Mutating a nanobody against a Tetranychidae lysine methyltransferase

The target is protein-lysine N-methyltransferase 107371035 from Tetranychidae, possibly a single domain of it: MINENDYDDVPQLSAESLAALNEFYSEQREKIEAETFNEDWELSQFWYDEETTTFLAETVIKSINGKGVVGCISCPTLYIKLLKLLKDDPTKYDFQVYLLEYDQRFASLGPNFVYYDYRTPLAVRDALPESIFDIIVCDPPFLSEECLTKVAQTLKYLAKDKIILNTGAVLSELVDNLIGLKASSTFFPRHKNNLANQFNCFSNFSL

The starting binder is a nanobody, numbered sequentially along its chain like the target: QVQLQESGGGLVQAGGSLRLSCAASGNTSSILTMGWYRQAPGKEREFVAAIHIGGGTYYADSVKGRFTISRDNAKNTVYLQMNSLKPEDTAVYYCASGNLLYWGQGTQVTVSS

Computed backbone of the complex, before any changes:
């Protein structure tokens, strides 16, 4: 996911155009296997690196004391990590985790998949009741005001309490205005394919 | 702990119908989503359908329009109505909880031509 924050007269693409290009590459990657995800895909720009994934998983588990309902919106790497933790020790935790994601191939990972298209942000009402998630971690698929505005509607509907939103630092004022989330000064999420733009981790609770 | 038990499998001719049931017992208040998977001989297990606590459903493309998943929350039971069955639907069908920790033992569905 590439943001226009590096925008000057050299780059020719808007944030929306860069996001559309990233979506196009994601669509060209046709298959994601349930048990074998290829982390070296050249289109795995939406995938967090190991350090980010580990920190987010630990933060999520701590924030709910290992119990509750977790929503992963557009962040499949975290979803997979949390599933693995549950599988590795089924008696250690008592949480459930959902993936809300556009790429329907993730449905093969388990029944807690909800097809999610940010352009219809409230279609999730067909699957999930209001305020179902004790914590949501969201990585909106595009660094645009339109996408964030729509995703905010989804977050307001689904969040019971805690929200972590990982998006471009340039959207900080809009994040605050729409959802009231504050950027972390100590944790900065990173994807496996380092994007040119600074990402921040926004939350409504202390990480 | 949750226990899942499938029933309703059997032999049916192509074009026919079957209704599978998955009854959940134990600590069922923690079950939000239930799903069906199937595994044909020599093939990997594949997703069939899921139903979320809000009633929303999701289907694999291969069964969309022919299969219907439903739930009766009072009975802690999920159903899979399978219509217009084809020989390629032959498989062992498993129900599973959304967190994948709990699986039924499976029920055989055989569709003869």
């Amino acid at each position: 996911m590439i943001n226009e924050n590096d925008y000057d007269d050299v780059p020719q693409l808007s944030a929306e155009s860069l996001a559309a290009l990233n979506e196009f590459y994601s669509e060209q990657r046709e298959k994601i296997e349930a048990e074998t995800f290829n982390e070296d895909w050249e289109l795995s720009q939406f995938w967090y690196d190991e350090e980010t994934t580990t920190f987010l998983a630990e933060t999520v588990i701590k924030s709910i004391n290992g119990k509750g309902v977790v929503g992963c919106i557009s962040c499949p790497t975290l979803y997979i990590k949390l599933l693995k933790l549950l599988k590795d020790d089924p008696t250690k935790y008592d949480f459930q985790v959902y993936l809300l994601e556009y790429d329907q191939r993730f449905a093969s990972l388990g029944p807690n998949f909800v097809y999610y298209d940010y352009r219809t942000p409230l279609a999730v009402r067909d699957a999930l009741p209001e305020s179902i998630f004790d914590i949501i971690v969201c990585d909106p698929p595009f660094l645009s005001e339109e996408c964030l505005t729509k995703v905010a509607q989804t977050l307001k509907y689904l969040a019971k309490d805690k929200i972590i939103l990982n998006t471009g630092a340039v959207l900080s004022e809009l994040v605050d205005n729409l959802i009231g989330l504050k950027a972390s000064s100590t944790f900065f999420p990173r994807h496996k394919n380092n994007l040119a733009n600074q990402f921040n981790c926004f939350s409504n609770f202390s990480l | 702990q949750v226990q899942l038990q499938e029933s309703g499998g059997g032999l049916v001719q192509a074009g026919g119908s079957l209704r599978l049931s998955c009854a959940a017992s134990g600590n069922t208040s923690s079950i939000l989503t239930m799903g069906w998977y199937r595994q044909a001989p020599g093939k990997e297990r594949e997703f069939v359908a899921a139903i979320h606590i809000g009633g929303g459903t999701y289907y694999a493309d291969s069964v969309k329009g022919r299969f219907t998943i439903s739930r009766d929350n009072a009975k802690n039971t999920v159903y899979l109505q399978m219509n217009s069955l084809k020989p390629e639907d032959t498989a062992v069908y498993y129900c599973a909880s959304g967190n994948l920790l709990y699986w039924g033992q499976g029920t055989q569905v055989t569709v003869s031509s």

Every structure and outcome here reflects a computed view of the interface, with nothing measured in a laboratory.

The first round puts asparagine in place of Tyr58, in the binder's CDR2. With this mutation applied, binding to the target is predicted to stay about the same. The tyrosine hydrogen bonds to the target's Gln104 and rests against that residue, Ala107 and Phe113. Asparagine gives up those contacts but hydrogen bonds to the backbone of Phe113, which may offset the loss of the ring. The starting design remains the template, the best design so far and the one on which the next mutation is made.

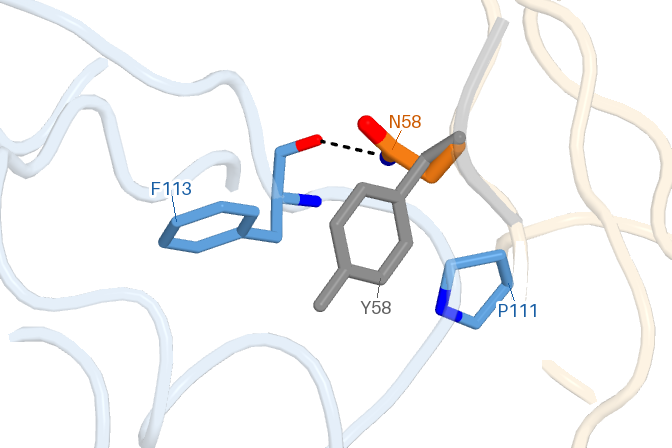
Asparagine in place of Tyr58 near target Pro111 and Phe113, with the old binder laid onto the new pose, the old side chain gray, the new one orange and target residues blue. In every panel, a dashed line is a polar contact in that particular model; only those that persist from model to model count as bonds in the text.

The second round combines methionine in place of Leu32 with phenylalanine in place of Gly35, both in CDR1. The prediction for this pair is severely impaired binding. In the template, Leu32 lies against the target's Val69, Gln96 and Tyr98, while Gly35 only grazes Pro111. The variant cannot be placed on the target reliably, so there are no new contacts to interpret. A bulky ring may not fit where glycine sat, but either mutation could be responsible, and both are dropped.

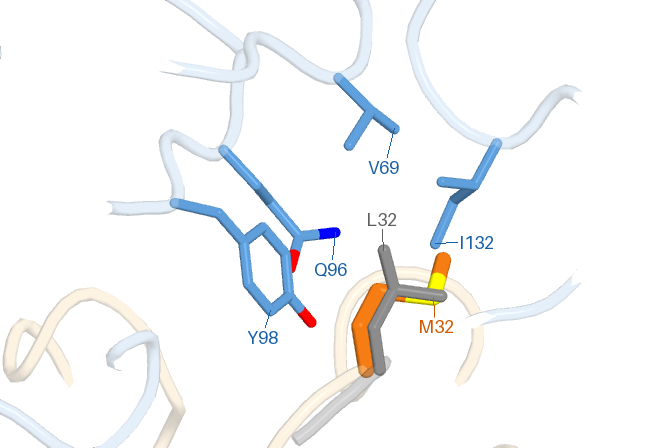
Methionine in place of Leu32, with the variant laid onto the earlier design's pose near target Val69, Gln96, Tyr98 and Ile132.

The third round modifies CDR1 with arginine in place of Ser30 and serine in place of Thr33, and the binder's predicted affinity rises. Arg30 keeps the backbone hydrogen bond to the target's Gln96, and its long, positively charged side chain adds a salt bridge to Asp94. Ser33 retains threonine's hydrogen bond to the target's Tyr98 and its contact with Pro111, but loses the bond to Asn112 and the packing against Tyr98.

The binder also shifts. Its Asn99 now meets the target's Leu83 and Leu86 and hydrogen bonds to the backbone of Val97, while its Gly98 lets go of Asn112 and its Leu101 leaves Pro90. The salt bridge is a plausible source of the gain, though neither mutation is tested alone. Both enter the template.

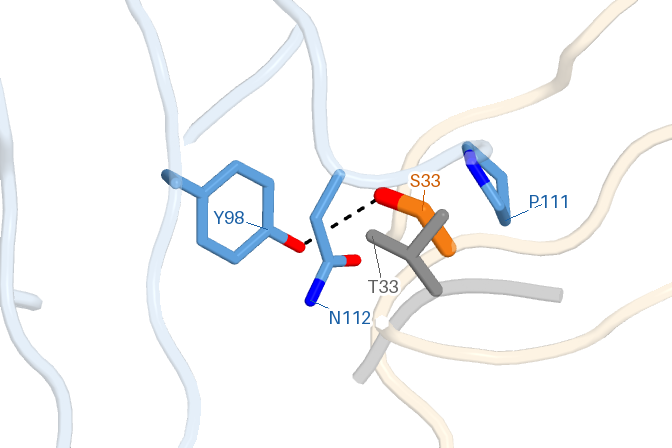
Serine in place of Thr33, with target Tyr98, Pro111 and Asn112.

The fourth round puts alanine in place of His52, in CDR2. The predicted affinity trails that of the template. Histidine hydrogen bonds to the backbone of the target's Phe113 and touches Ala127. Alanine still touches Ala127, but a methyl group cannot form the hydrogen bond, and the pose moves. The position seems to benefit from a polar side chain long enough to reach the target's strand, so His52 stays.

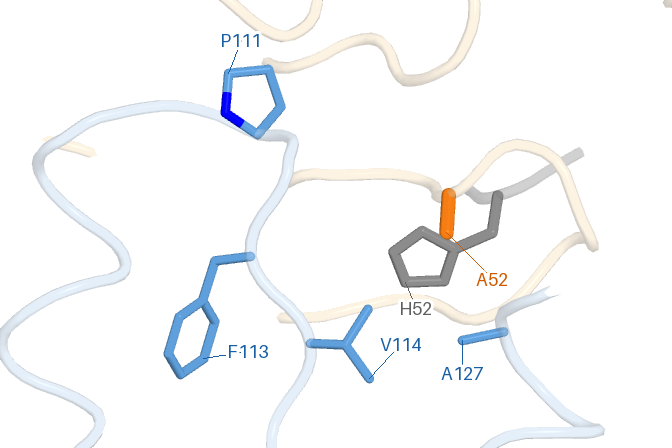
Alanine in place of His52, with target Pro111, Phe113, Val114 and Ala127.

The fifth round puts glycine in place of Leu100, in CDR3. With it applied, binding is expected to be enhanced. Leucine sits against the target's Leu109 and Gly110, whereas glycine only skims these residues and Pro111. As the binder resettles, its Ala96 comes against Pro111, and its Asn99 gains contact with the target's Gln96 and a hydrogen bond to the backbone of Phe95. Binder Tyr58 loses touch with Ala107. Removing the side chain probably gives CDR3 the room or flexibility to seat its other residues better, showing that a residue can touch the target and still be worth trimming. Gly100 joins the template.

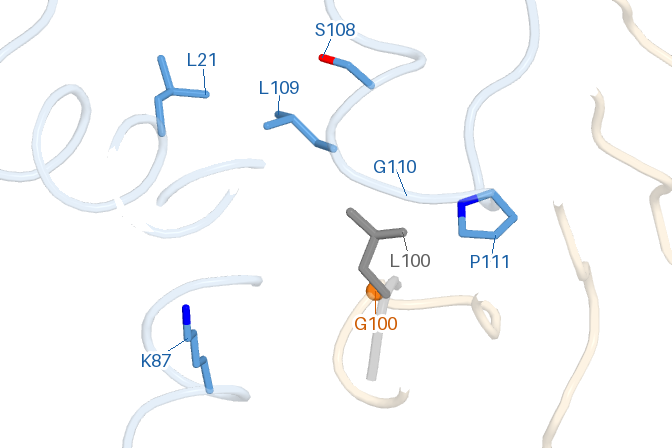
Glycine in place of Leu100, with target Leu21, Lys87, Ser108, Leu109, Gly110 and Pro111.

The sixth round tries glutamine in place of the neighboring Leu101. The computed result is essentially unaltered binding. Leucine leans on Leu86 and Lys87 in a target helix, while the more polar glutamine only brushes Leu86. The pose changes, and binder Leu32 parts from the target's Val69. These hydrophobic contacts apparently contribute little, but with nothing gained, the template keeps Leu101.

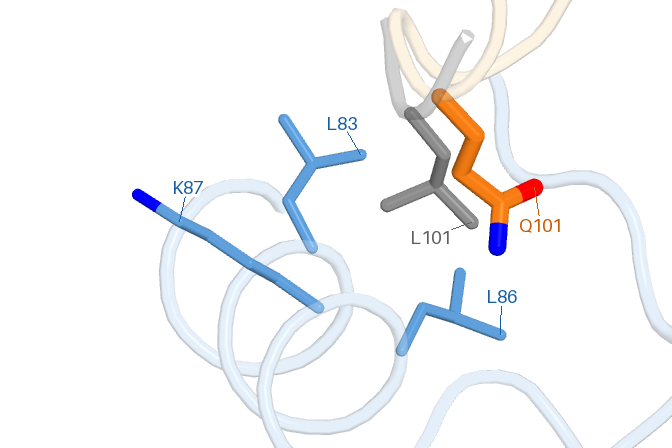
Glutamine in place of Leu101, with target Leu83, Leu86 and Lys87.

The seventh round modifies the binder with valine in place of Ser33, and its predicted affinity holds steady. In the current template, the serine hydrogen bonds to the target's Tyr98 and Asn112 and touches Pro111 and Asn112. Valine has no hydroxyl but fits against all of these residues. In the shifted pose, binder His52 picks up a hydrogen bond to Tyr98 and contacts with Tyr98 and Leu128, while binder Leu32 loses Val69, Gln96 and Tyr98. A compact side chain seems able to serve here without hydrogen bonding, perhaps because a neighbor compensates. Ser33 is retained.

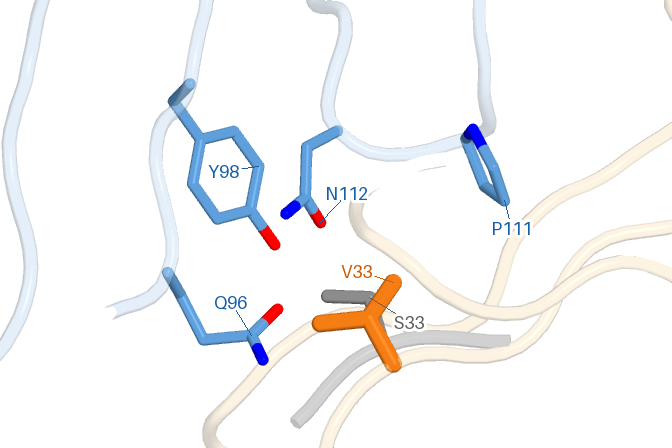
Valine in place of Ser33, with the old binder laid onto the new pose beside target Gln96, Tyr98, Pro111 and Asn112.

The eighth round puts histidine in place of both Ser33 and Tyr58. The affinity computed for this pair falls below the template's. His33 keeps a hydrogen bond to the target's Tyr98 and lies against Tyr98 and Pro111, but loses Asn112. His58 gives up tyrosine's bond to Gln104 and stays only loosely near Phe113, Val114 and Ala127. The binder moves, and its His52 trades the Phe113 backbone bond and Ala127 contact for a contact with Pro129. Binder Thr57 gains a backbone bond to Asp126, and binder Leu32 leaves Tyr98. The loss cannot be assigned to either histidine, and neither is kept.

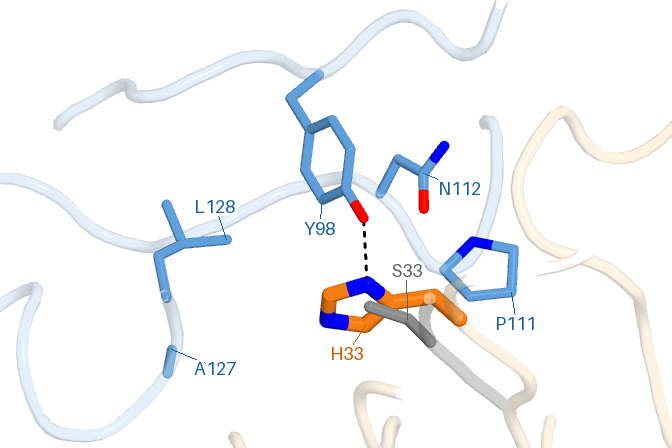
Histidine in place of Ser33, with target Tyr98, Pro111, Asn112, Ala127 and Leu128.

The ninth round puts methionine in place of Ser33. With this mutation applied, predicted binding is greatly reduced. Methionine touches the target's Tyr98, but serine's hydrogen bonds and its contacts with Pro111 and Asn112 are gone. The displaced binder gains a bond from Arg30 to the backbone of Asp94, yet its Leu32 leaves Gln96, its His52 loses the Phe113 bond and its Ile53 leaves Pro129. Since valine is tolerated without a hydroxyl, the likelier problem is length, with methionine disturbing the fit of both CDR1 and CDR2. The template is unchanged.

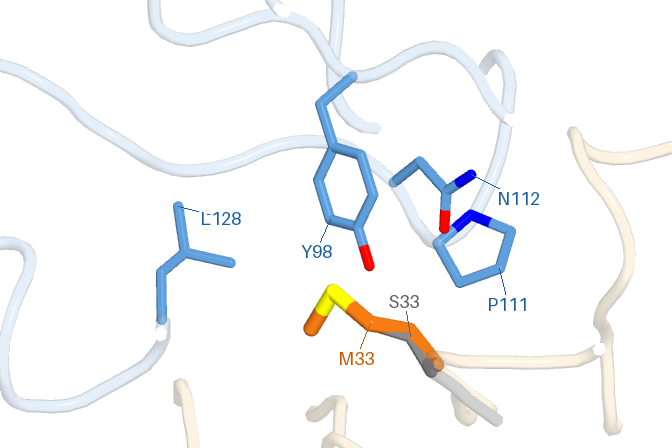
Methionine in place of Ser33, with target Tyr98, Pro111, Asn112 and Leu128.

The tenth round tries aspartate in place of Gly35. The prediction is strongly impaired binding. Aspartate makes fuller contact with the target's Pro111 than glycine does, but the pose shifts. Binder Ser33 loses Pro111 and its bond to Tyr98, and framework Tyr37 loses the target's Ser108. Proline offers a carboxylate no partner, and there may be little space for a side chain here at all, which would also fit the earlier variant carrying Phe35. Gly35 stays.

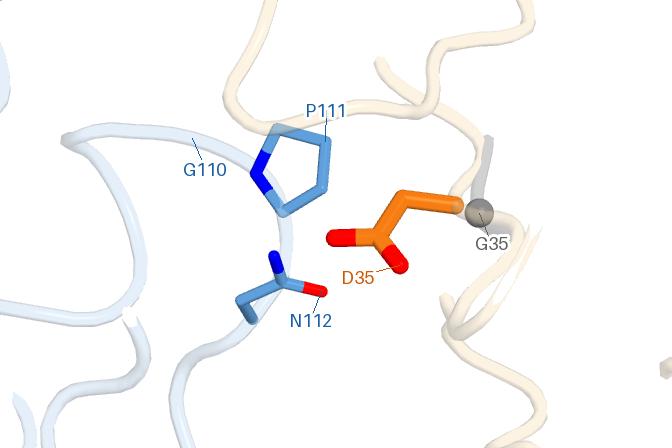
Aspartate in place of Gly35, with the old binder laid onto the new pose near target Gly110, Pro111 and Asn112.

The eleventh round modifies CDR2 with serine in place of Gly56, and the modelled affinity goes up. Glycine already forms a backbone-to-backbone hydrogen bond with the target's Asp126. Serine preserves it, nestles against Asp126 and uses its hydroxyl to bond to the backbone of Asp126 and Ala127. Binder Leu32 loses Val69 and Tyr98, and binder Ser33 its bond to Tyr98, but the added bonds appear to outweigh this. A small polar group can use exposed target backbone without moving the binder. Ser56 is carried into the template.

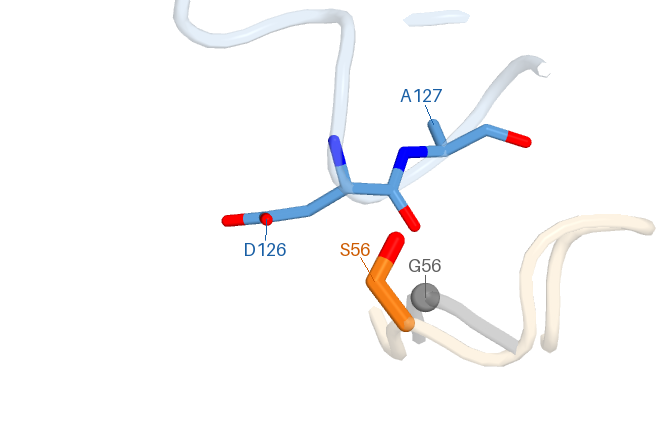
Serine in place of Gly56, with target Asp126 and Ala127.

The twelfth round puts alanine in place of Ile53, also in CDR2. Its predicted affinity lags far behind the template's. Isoleucine covers a hydrophobic patch formed by the target's Leu128, Pro129 and Ile132, whereas alanine leaves the patch and only grazes Tyr98. In the altered pose, binder Ser33 regains its bond to Tyr98, but binder Ser56 loses its backbone-to-backbone bond with Asp126 and binder Tyr58 its packing against Gln104. The binder's Arg45 also approaches the target's Arg29, bringing like charges together. Ile53 appears to be an anchor for the whole loop, and it is retained.

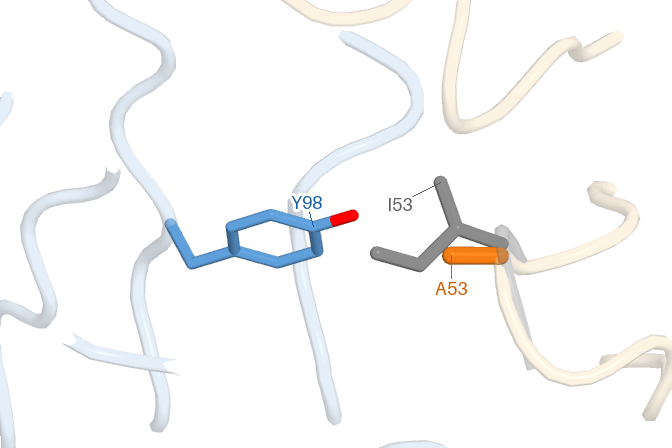
Alanine in place of Ile53, with the old binder laid onto the new pose beside target Tyr98.

The thirteenth round pairs lysine in place of Arg30 with leucine in place of Met34, in CDR1. With both applied, binding is predicted to weaken. Lysine keeps the salt bridge to the target's Asp94 and makes a backbone bond to Gln96, and leucine is as marginal to Pro111 as methionine is. These local contacts do not explain the decline. The pose does shift, restoring binder Leu32's contact and Ser33's bond with Tyr98, while binder Ser56 loses its bond to Ala127, Ala96 its contact with Pro111 and Gly98 a bond to Asn112. Either conservative mutation could be the cause, and both are discarded.

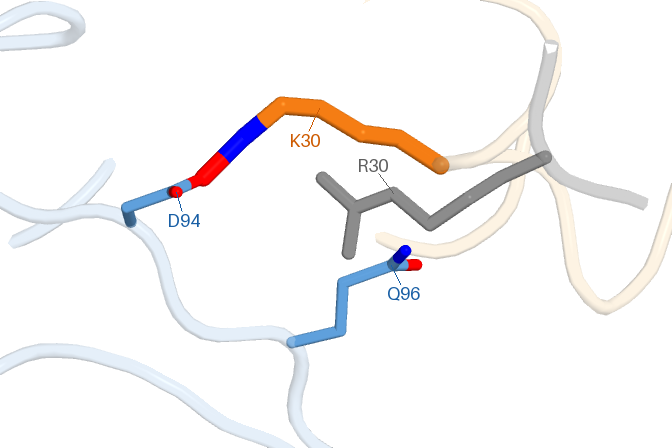
Lysine in place of Arg30, with target Asp94 and Gln96.

The fourteenth round tries aspartate in place of Asn99, in CDR3. The computed outcome is poorer binding. Asparagine lies against the target's Leu83, Leu86 and Gln96, hydrogen bonds to Asn112 and the backbone of Phe95 and Val97, and bonds through its own backbone to Gln96. Aspartate has nearly the same shape yet makes only faint contacts. Its side chain cannot donate hydrogen bonds, and its charge is probably unwelcome beside the leucines. As the binder shifts, CDR1 recovers contacts with Gln96 and Tyr98, but Ser56 and Gly98 lose bonds to the target's Ala127 and Asn112, respectively. The template keeps Asn99.

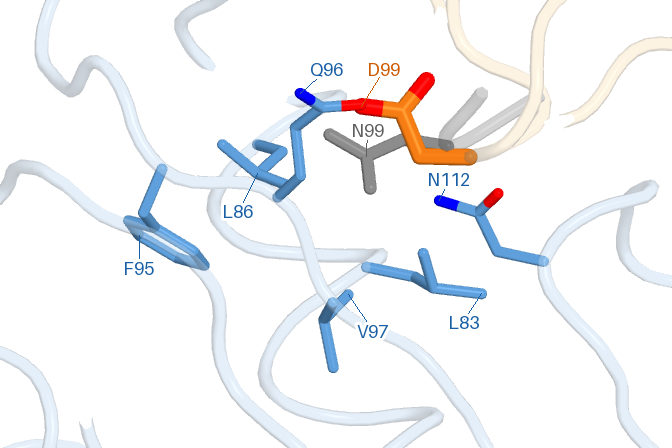
Aspartate in place of Asn99, with target Leu83, Leu86, Phe95, Gln96, Val97 and Asn112.

The fifteenth round modifies the binder with arginine in place of Ser33 and asparagine in place of Tyr58, and its predicted affinity falls. Arg33 still touches the target's Pro111 and exchanges serine's bond to Asn112 for bonds to the backbone of Pro111 and Ala127. Asn58 makes no lasting contact, whereas tyrosine engages Gln104, Phe113 and Tyr115. The binder moves, adding contacts at Arg30 and a bond from His52 to the target's Tyr98, but its Phe47 leaves Ala107, His52 leaves Ala127 and Ile53 leaves Pro129. Excess length at position 33 would fit the methionine result, although Asn58 was neutral only in the starting design and may share the blame. Neither mutation is adopted.

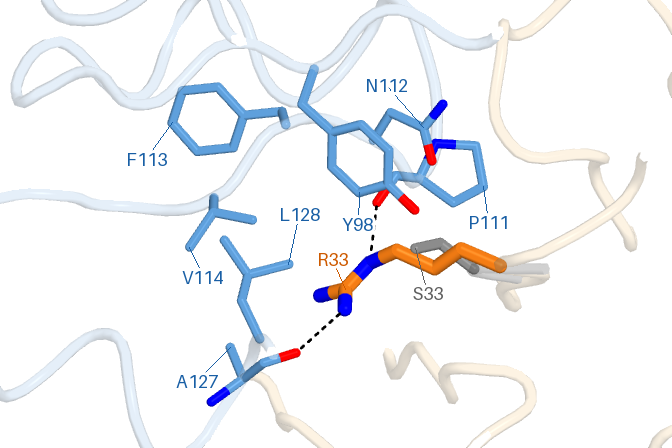
Arginine in place of Ser33, with target Tyr98, Pro111, Asn112, Phe113, Val114, Ala127 and Leu128.

The best design overall is the template from the eleventh round, carrying Arg30, Ser33, Ser56 and Gly100. It is predicted to bind far better than the starting nanobody, and its interface is modelled with confidence.

Its sequence is: QVQLQESGGGLVQAGGSLRLSCAASGNTSRILSMGWYRQAPGKEREFVAAIHIGGSTYYADSVKGRFTISRDNAKNTVYLQMNSLKPEDTAVYYCASGNGLYWGQGTQVTVSS

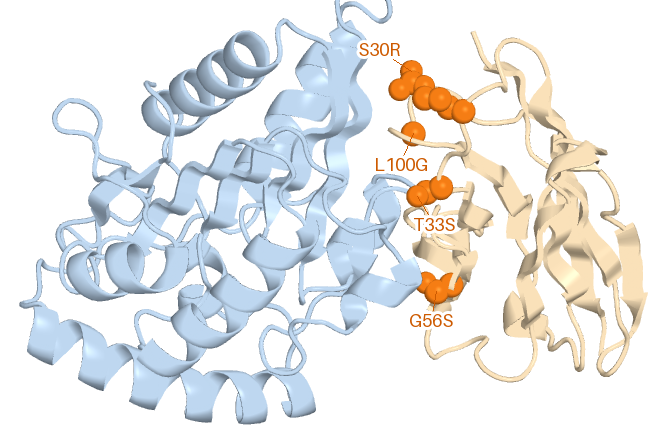
The whole final complex, with the target pale blue, the binder pale orange and the side chains that differ from the start shown as orange spheres.

Against this target, the predictions favor a CDR2 with a substantial hydrophobic side chain at position 53, as isoleucine provides for the target's Leu128, Pro129 and Ile132. They also favor histidine at binder position 52 near the target's Val114 and Ala127, and serine at 56 to bond to the backbone of Asp126 and Ala127. In CDR3, they favor the neutral amide of Asn99, which engages the target's strand from Phe95 to Val97, with glycine beside it at position 100. In CDR1, they favor arginine at 30 facing the target's Asp94, though its benefit is seen only together with Ser33.

Around the target's Pro111, the predictions favor small binder residues, with serine or valine at 33 and glycine at 35. Binder positions 58 and 101 look more forgiving, on the evidence of one lone substitution each. The changes they argue against are long side chains at 33, added charge or probably bulk at 35, a negative charge at 99, and trimming His52 or Ile53 to alanine.